Side-chain changes in a nanobody against stage V sporulation protein S

The target is bacterial stage V sporulation protein S: MEVLRVASSSNPKSVAGAIAAVLEQDKQVELLAVGAGAVNQAVKSIAVTRGYVAPKGIELLTMIAFAKIEIDGNEKTAIKFLVEAR

The binder is a nanobody, numbered sequentially like the target, and starts as: QVQLQESGGGLVQAGGSLRLSCAASGSNLGGYVMGWYRQAPGKQRELVAVIYRNYTFYADSVKGRFTISRDNAKNTVYLQMDSLRPEDTAVYYCNALNLYRDEGNYWGQGTQVTVSS

Here is the predicted structure of the unmutated complex.
Amino acid sequence: MEVLRVASSSNPKSVAGAIAAVLEQDKQVELLAVGAGAVNQAVKSIAVTRGYVAPKGIELLTMIAFAKIEIDGNEKTAIKFLVEAR
Amino acid sequence: QVQLQESGGGLVQAGGSLRLSCAASGSNLGGYVMGWYRQAPGKQRELVAVIYRNYTFYADSVKGRFTISRDNAKNTVYLQMDSLRPEDTAVYYCNALNLYRDEGNYWGQGTQVTVSS
């Protein structure tokens, strides 16, 4: 399963492009966001992805959970978005 | 900082072909999400194609006619545009997104593609 980190500076249209590319092949992709700004961009990215895949008749389901990740040797709490194409 | 330079745009007759190039400097793009976007006058910028690792995505309007590819040795991403139509007329922008950095999203200045009937 592909895992995409989303940053507070990420452009939602660009992240959505990556989501759409992964979903075309794998049907699932995971987003990880640390902090409020990154969470905002992740949510916006999923919303934009719906527009990219709608002409193909694809709908998205997203499950949200906490996750722990390691950044530069330090453990961080992230929000995980499991995005599934159906 | 990554700088992106698009080239290859121009005027072409319908049914023709163009190859756009996006050359990068300042960083190796091997791990980046690379994409082509376009904006026609009075419209919002829209996704055309994306390449990330072995994944590709194409907007439905260009699938089968356009091909995105990359050459990591030249640090360059391409958009091969075949069977061009007047509705493909737009400014085409290259985008690079680094998923592992807080400030890793870069745009080029764009290249004009004009398709005449």

All structures and outcomes here are computed predictions, untested by experiment.

Should we expect isoleucine in place of the binder's Thr56, a CDR2 residue that only grazes target Ala21 and Glu24, to alter binding? Probably not, and the starting design remains the baseline. Isoleucine grazes the same pair, so its greasier side chain seems to find little to bury.

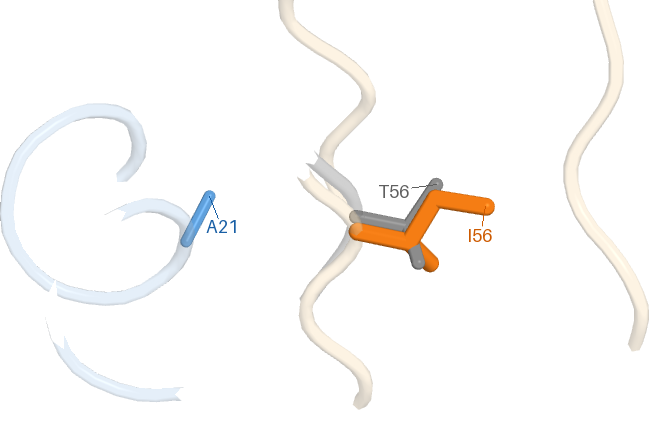
Isoleucine in place of Thr56 near target Ala21, with the old side chain gray, the new one orange and the target blue. In every panel, a dashed line is a polar contact in that particular model; the description keeps to bonds found in a majority of the models.

Would glutamine in place of Glu103, which brushes target Ser9 from CDR3, raise or lower predicted binding? Most likely neither, so the baseline stays. Glutamine makes the same faint contact, suggesting that the charge alone matters little.

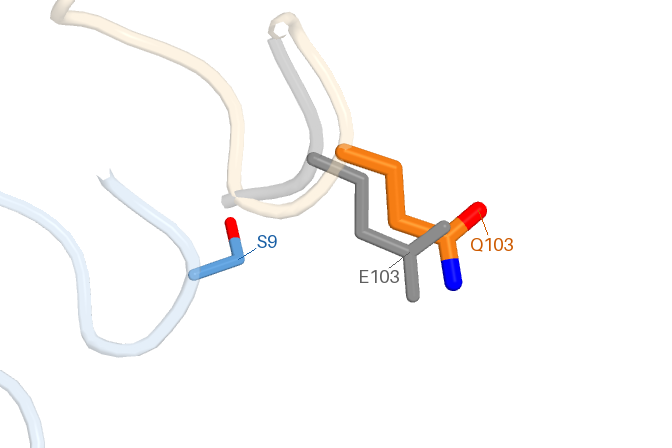
Glutamine in place of Glu103, beside target Ser9.

What is the expected outcome of tyrosine in place of Asn54, a CDR2 residue just touching target Gln25? Predicted binding is comparable, and the change is dropped. The ring only skims target Glu2 and Gln25, while binder Tyr37 trades its hydrogen bond to target Lys13 for bonds to Ser14, apparently to no net benefit.

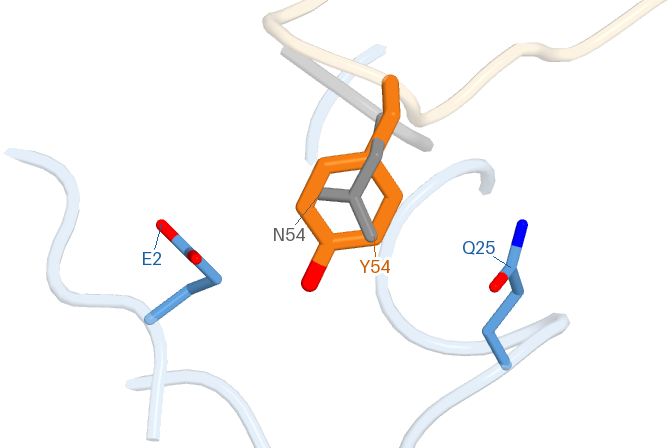
Tyrosine in place of Asn54, with target Glu2 and Gln25.

Would a design with leucine in place of Phe57 and glutamine in place of Glu103 beat the baseline? Phe57, in CDR2, rests against target Ala20, Ala21, Glu24, Tyr52 and Lys56, while Glu103 brushes Ser9. The design is predicted to fall far short and is discarded. Leucine no longer packs against target Tyr52 or Lys56, Gln103 drifts clear, and binder Tyr37 loses its bond to target Lys13. Since Gln103 alone was harmless, the missing aromatic ring is the likely cause.

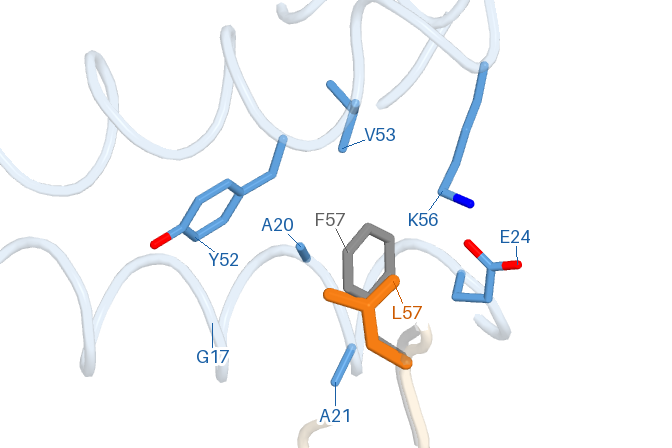
Leucine in place of Phe57, among target residues including Ala20, Ala21, Glu24, Tyr52 and Lys56.

Is the binder predicted to hold on more tightly with isoleucine in place of both the peripheral Thr56 and the broadly packed Phe57? Seemingly not; its modelled grip loosens greatly, and the baseline stands. Ile57 keeps target Ala20, Ala21 and Lys56 but gives up Glu24 and Tyr52, and binder Tyr52 slips off target Val22. Ile56 was neutral alone, so a branched side chain probably cannot cover this helical surface as a flat ring does.

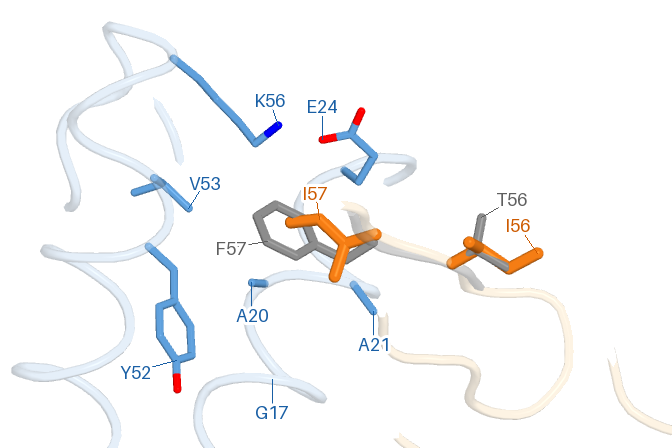
Isoleucines in place of Thr56 and Phe57, with target residues including Ala20, Ala21, Glu24, Tyr52 and Lys56.

Should glutamine in place of Tyr100, which lies against target Arg5 in CDR3, leave binding intact? The prediction is yes, with no gain, so the baseline is unchanged. Gln100 hydrogen-bonds to Arg5 through its backbone, and binder Tyr52 and Arg53 add contacts with target Glu2, perhaps offsetting the lost ring.

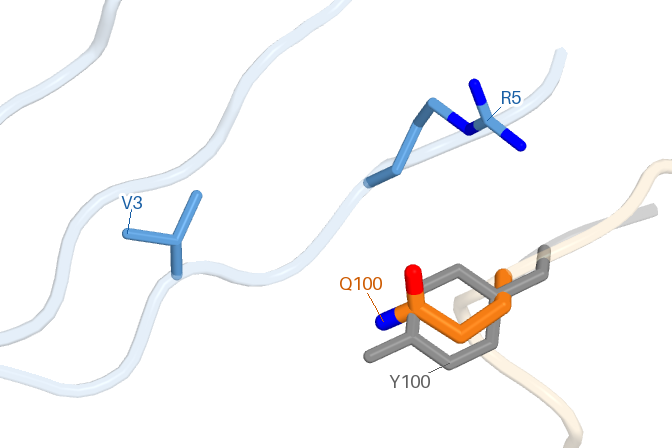
Glutamine in place of Tyr100, near target Val3 and Arg5.

Would isoleucine in place of Thr56, together with glycine in place of Glu103, raise or lower predicted binding? The old residues barely reach the target, Thr56 at Ala21 and Glu24, and Glu103 at Ser9. Predicted binding rises, and this becomes the baseline. Ile56 touches the same residues, while Gly103 lightly meets target Ala7, Ser9 and Ser10. Glycine may let CDR3 settle against that loop, though it is never tried without Ile56.

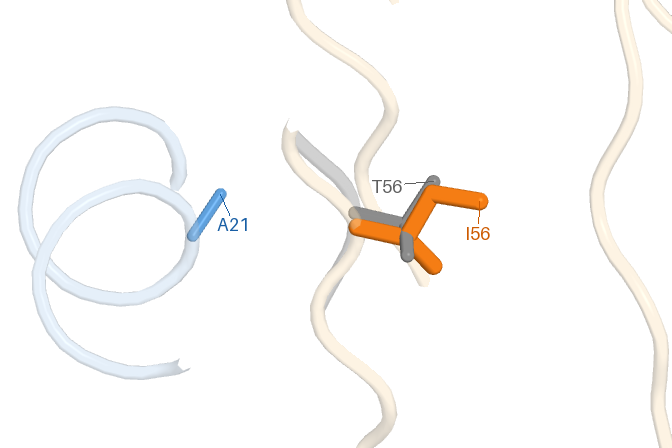
Isoleucine in place of Thr56, next to target Ala21.

What should come of two CDR3 changes, leucine in place of Asn95, which hydrogen-bonds to target Ser14, and proline in place of Gly103, which skims the target's loop? Binding is expected to be comparable, and neither is kept. Leucine packs against Ser14 instead, and proline against target Arg5 and Ala7. Binder Asp102 and Asn105 lose their bonds to target Ser9 and Ser14 while other contacts form, so gains and losses may cancel.

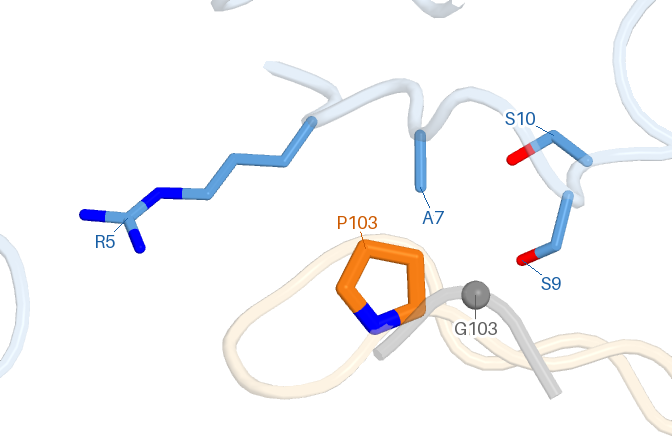
Proline in place of Gly103, with target Arg5, Ala7, Ser9 and Ser10.

Would serine in place of Val33 and aspartate in place of Asn95 outdo the baseline? Val33, in CDR1, sits against target Ala18, and Asn95 bonds to Ser14. The prediction is that they would, and both are carried forward. Serine hardly touches Ala18, and aspartate keeps the Ser14 bond. Contacts with target Lys13 and Glu2 grow, while those from binder Lys63 to target Glu24 and binder Asp102 to target Ser9 lapse. A carboxylate may accept the Ser14 hydrogen bond more strongly, but the two changes cannot be separated.

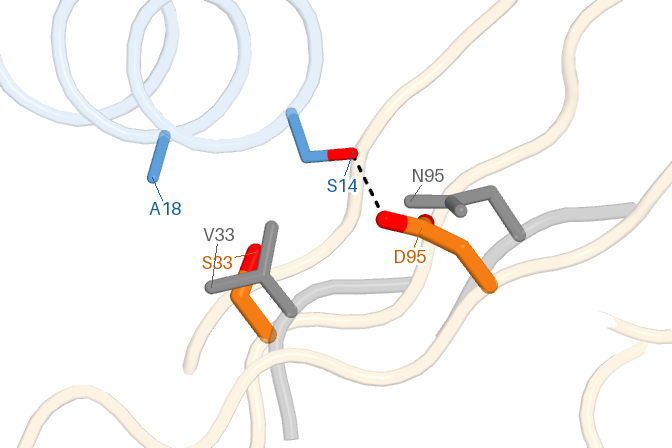
Serine in place of Val33 and aspartate in place of Asn95, with target Ser14 and Ala18.

Does asparagine in place of Arg53, the CDR2 residue salt-bridged to target Glu2, tighten the predicted hold? Seemingly not; the modelled grip is similar, and arginine stays. Asparagine scarcely reaches Glu2, but binder Tyr52 now packs against it. The salt bridge appears dispensable, as exposed ones often are.

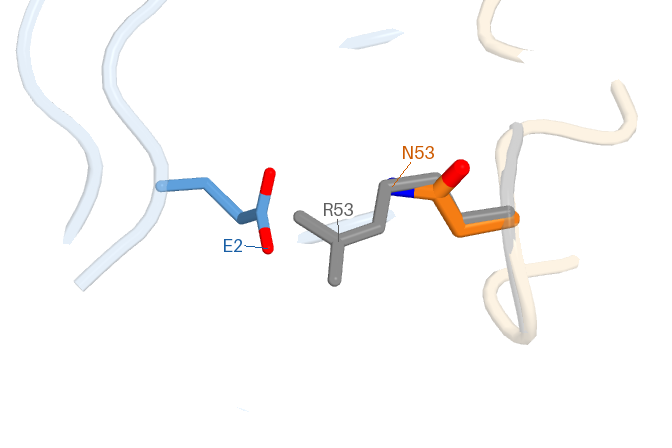
Asparagine in place of Arg53, beside target Glu2.

Should we expect lysine in place of Arg53, which pairs with target Glu2, and asparagine in place of Phe57, which spans the target's helices, to change binding? Yes, for the worse in the prediction, so both are dropped. Lysine preserves the salt bridge. Asn57 hydrogen-bonds to target Lys56 but leaves target Tyr52, and binder Asp60 loses its salt bridge to Lys56. Losing the ring is again the likelier explanation.

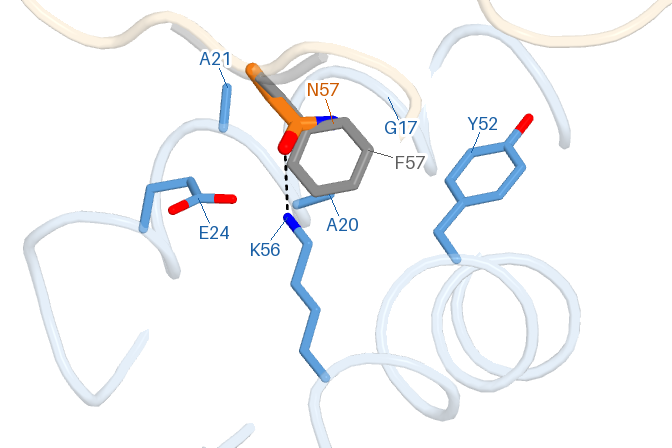
Asparagine in place of Phe57, among target residues including Ala20, Ala21, Glu24, Tyr52 and Lys56.

Would arginine in place of Ile56, which grazes target Ala21 and Glu24, raise or lower computed binding? Probably neither, and isoleucine remains. Arginine forms no salt bridge with Glu24, suggesting that this side chain points mostly toward solvent.

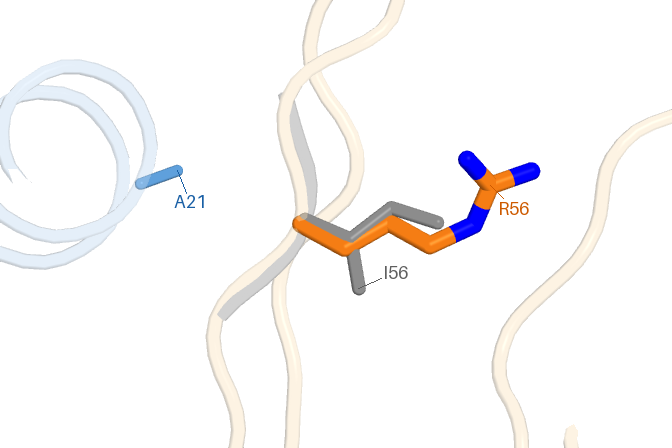
Arginine in place of Ile56, near target Ala21.

What is expected from glycine in place of Arg53, the partner of target Glu2, plus valine in place of the lightly touching Ile56? Modelled binding is comparable, leaving the baseline as it is. Glycine has no lasting target contact, binder Tyr55 loses its bond to Glu2, and valine grazes what isoleucine did. These Glu2 contacts seem to contribute little.

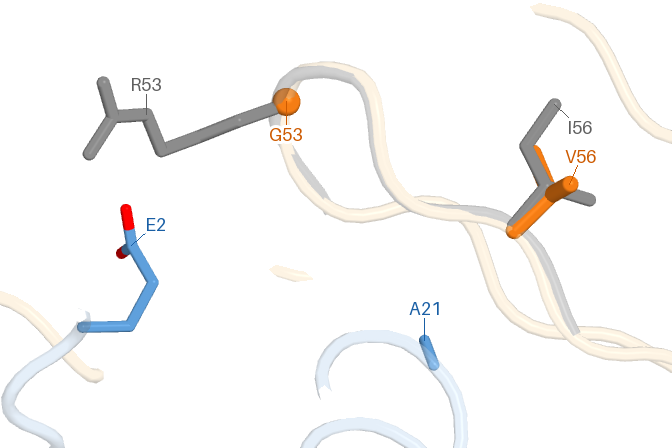
Glycine in place of Arg53 and valine in place of Ile56, with target Glu2 and Ala21.

Would serine in place of Gly30 and arginine in place of Asn54 beat the baseline? Gly30, in CDR1, lies clear of the target, and in this baseline Asn54 bonds through its backbone to target Gln25. Probably not; the two designs are predicted to be even, so neither change is adopted. Serine also stays clear, while arginine adds another hydrogen bond to Gln25 and a salt bridge to target Asp26. Competition from water may make these worth little.

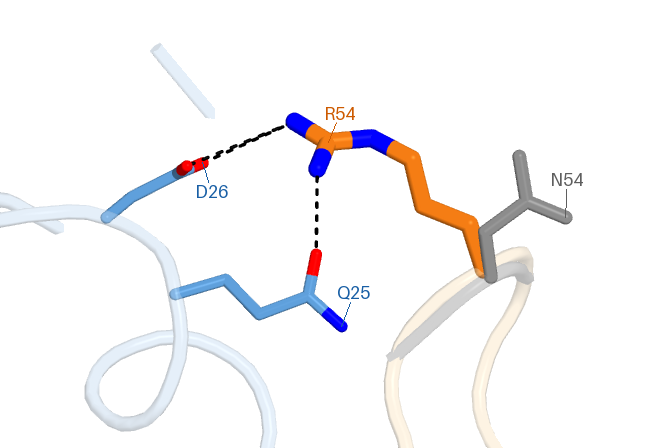
Arginine in place of Asn54, with target Gln25 and Asp26.

Is the modelled grip tighter with valine in place of Leu99, a CDR3 residue that packs against target Leu4 and pairs backbones with Arg5? Predictions say yes, and valine joins the baseline. Both contacts survive, and binder Val50 and Tyr52 gain packing against target Ala21 and Glu2, respectively. Valine favors an extended backbone, which may suit pairing with the target's strand.

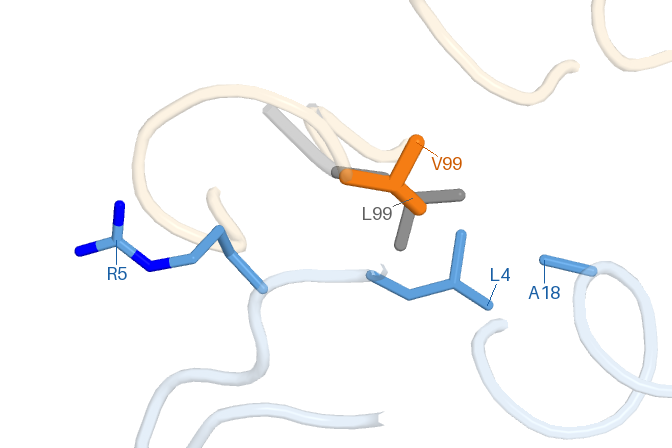
Valine in place of Leu99, with target Leu4, Arg5 and Ala18.

Should asparagine in place of the binder's Tyr52, which bonds to target Glu2 and packs against Glu2, Leu4 and Val22 from CDR2, leave binding intact? The prediction is yes, without improvement, so tyrosine stays. Asparagine makes no lasting contact, but binder Tyr100 picks up Glu2 and Leu4, possibly compensating.

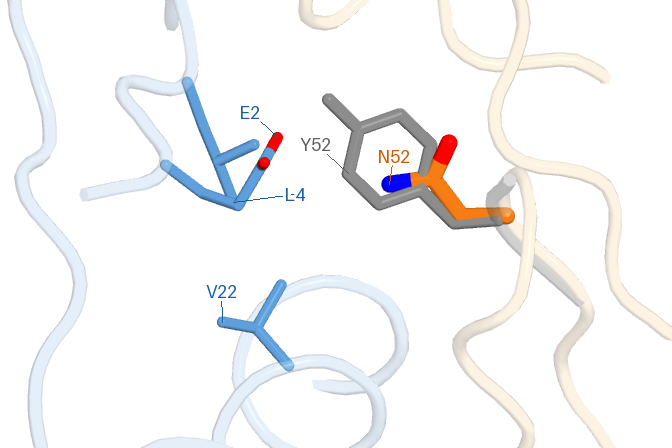
Asparagine in place of binder Tyr52, with target Glu2, Leu4 and Val22.

The best design carries Ser33, Ile56, Asp95, Val99 and Gly103, and is predicted to bind far better than the start: QVQLQESGGGLVQAGGSLRLSCAASGSNLGGYSMGWYRQAPGKQRELVAVIYRNYIFYADSVKGRFTISRDNAKNTVYLQMDSLRPEDTAVYYCDALNVYRDGGNYWGQGTQVTVSS

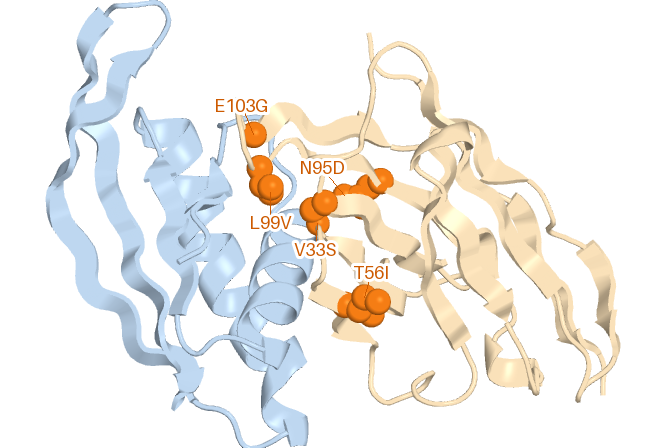
The final complex, with the target pale blue, the binder pale orange and the changed side chains as orange spheres.

The predictions favor, above all, an aromatic ring at binder position 57, covering target Ala20, Ala21, Glu24, Tyr52 and Lys56. In CDR3 they favor valine at 99 against the target's Leu4 and Arg5 strand. They also favor glycine at 103 beside the Ser9 loop and aspartate at 95 facing target Ser14, though these arrive only with Ile56 and Ser33, respectively. Binder Tyr55 and the framework residues Tyr37, Arg45, Leu47 and Asp60 also line the modelled interface, but are never varied.

Binder positions 52, 53, 54, 56 and 100 tolerate the changes tried, and adding positive charge at 54 or 56 brings no predicted gain. The main thing to avoid is replacing Phe57 with an aliphatic or small polar side chain, since every design that does so is predicted to bind less well.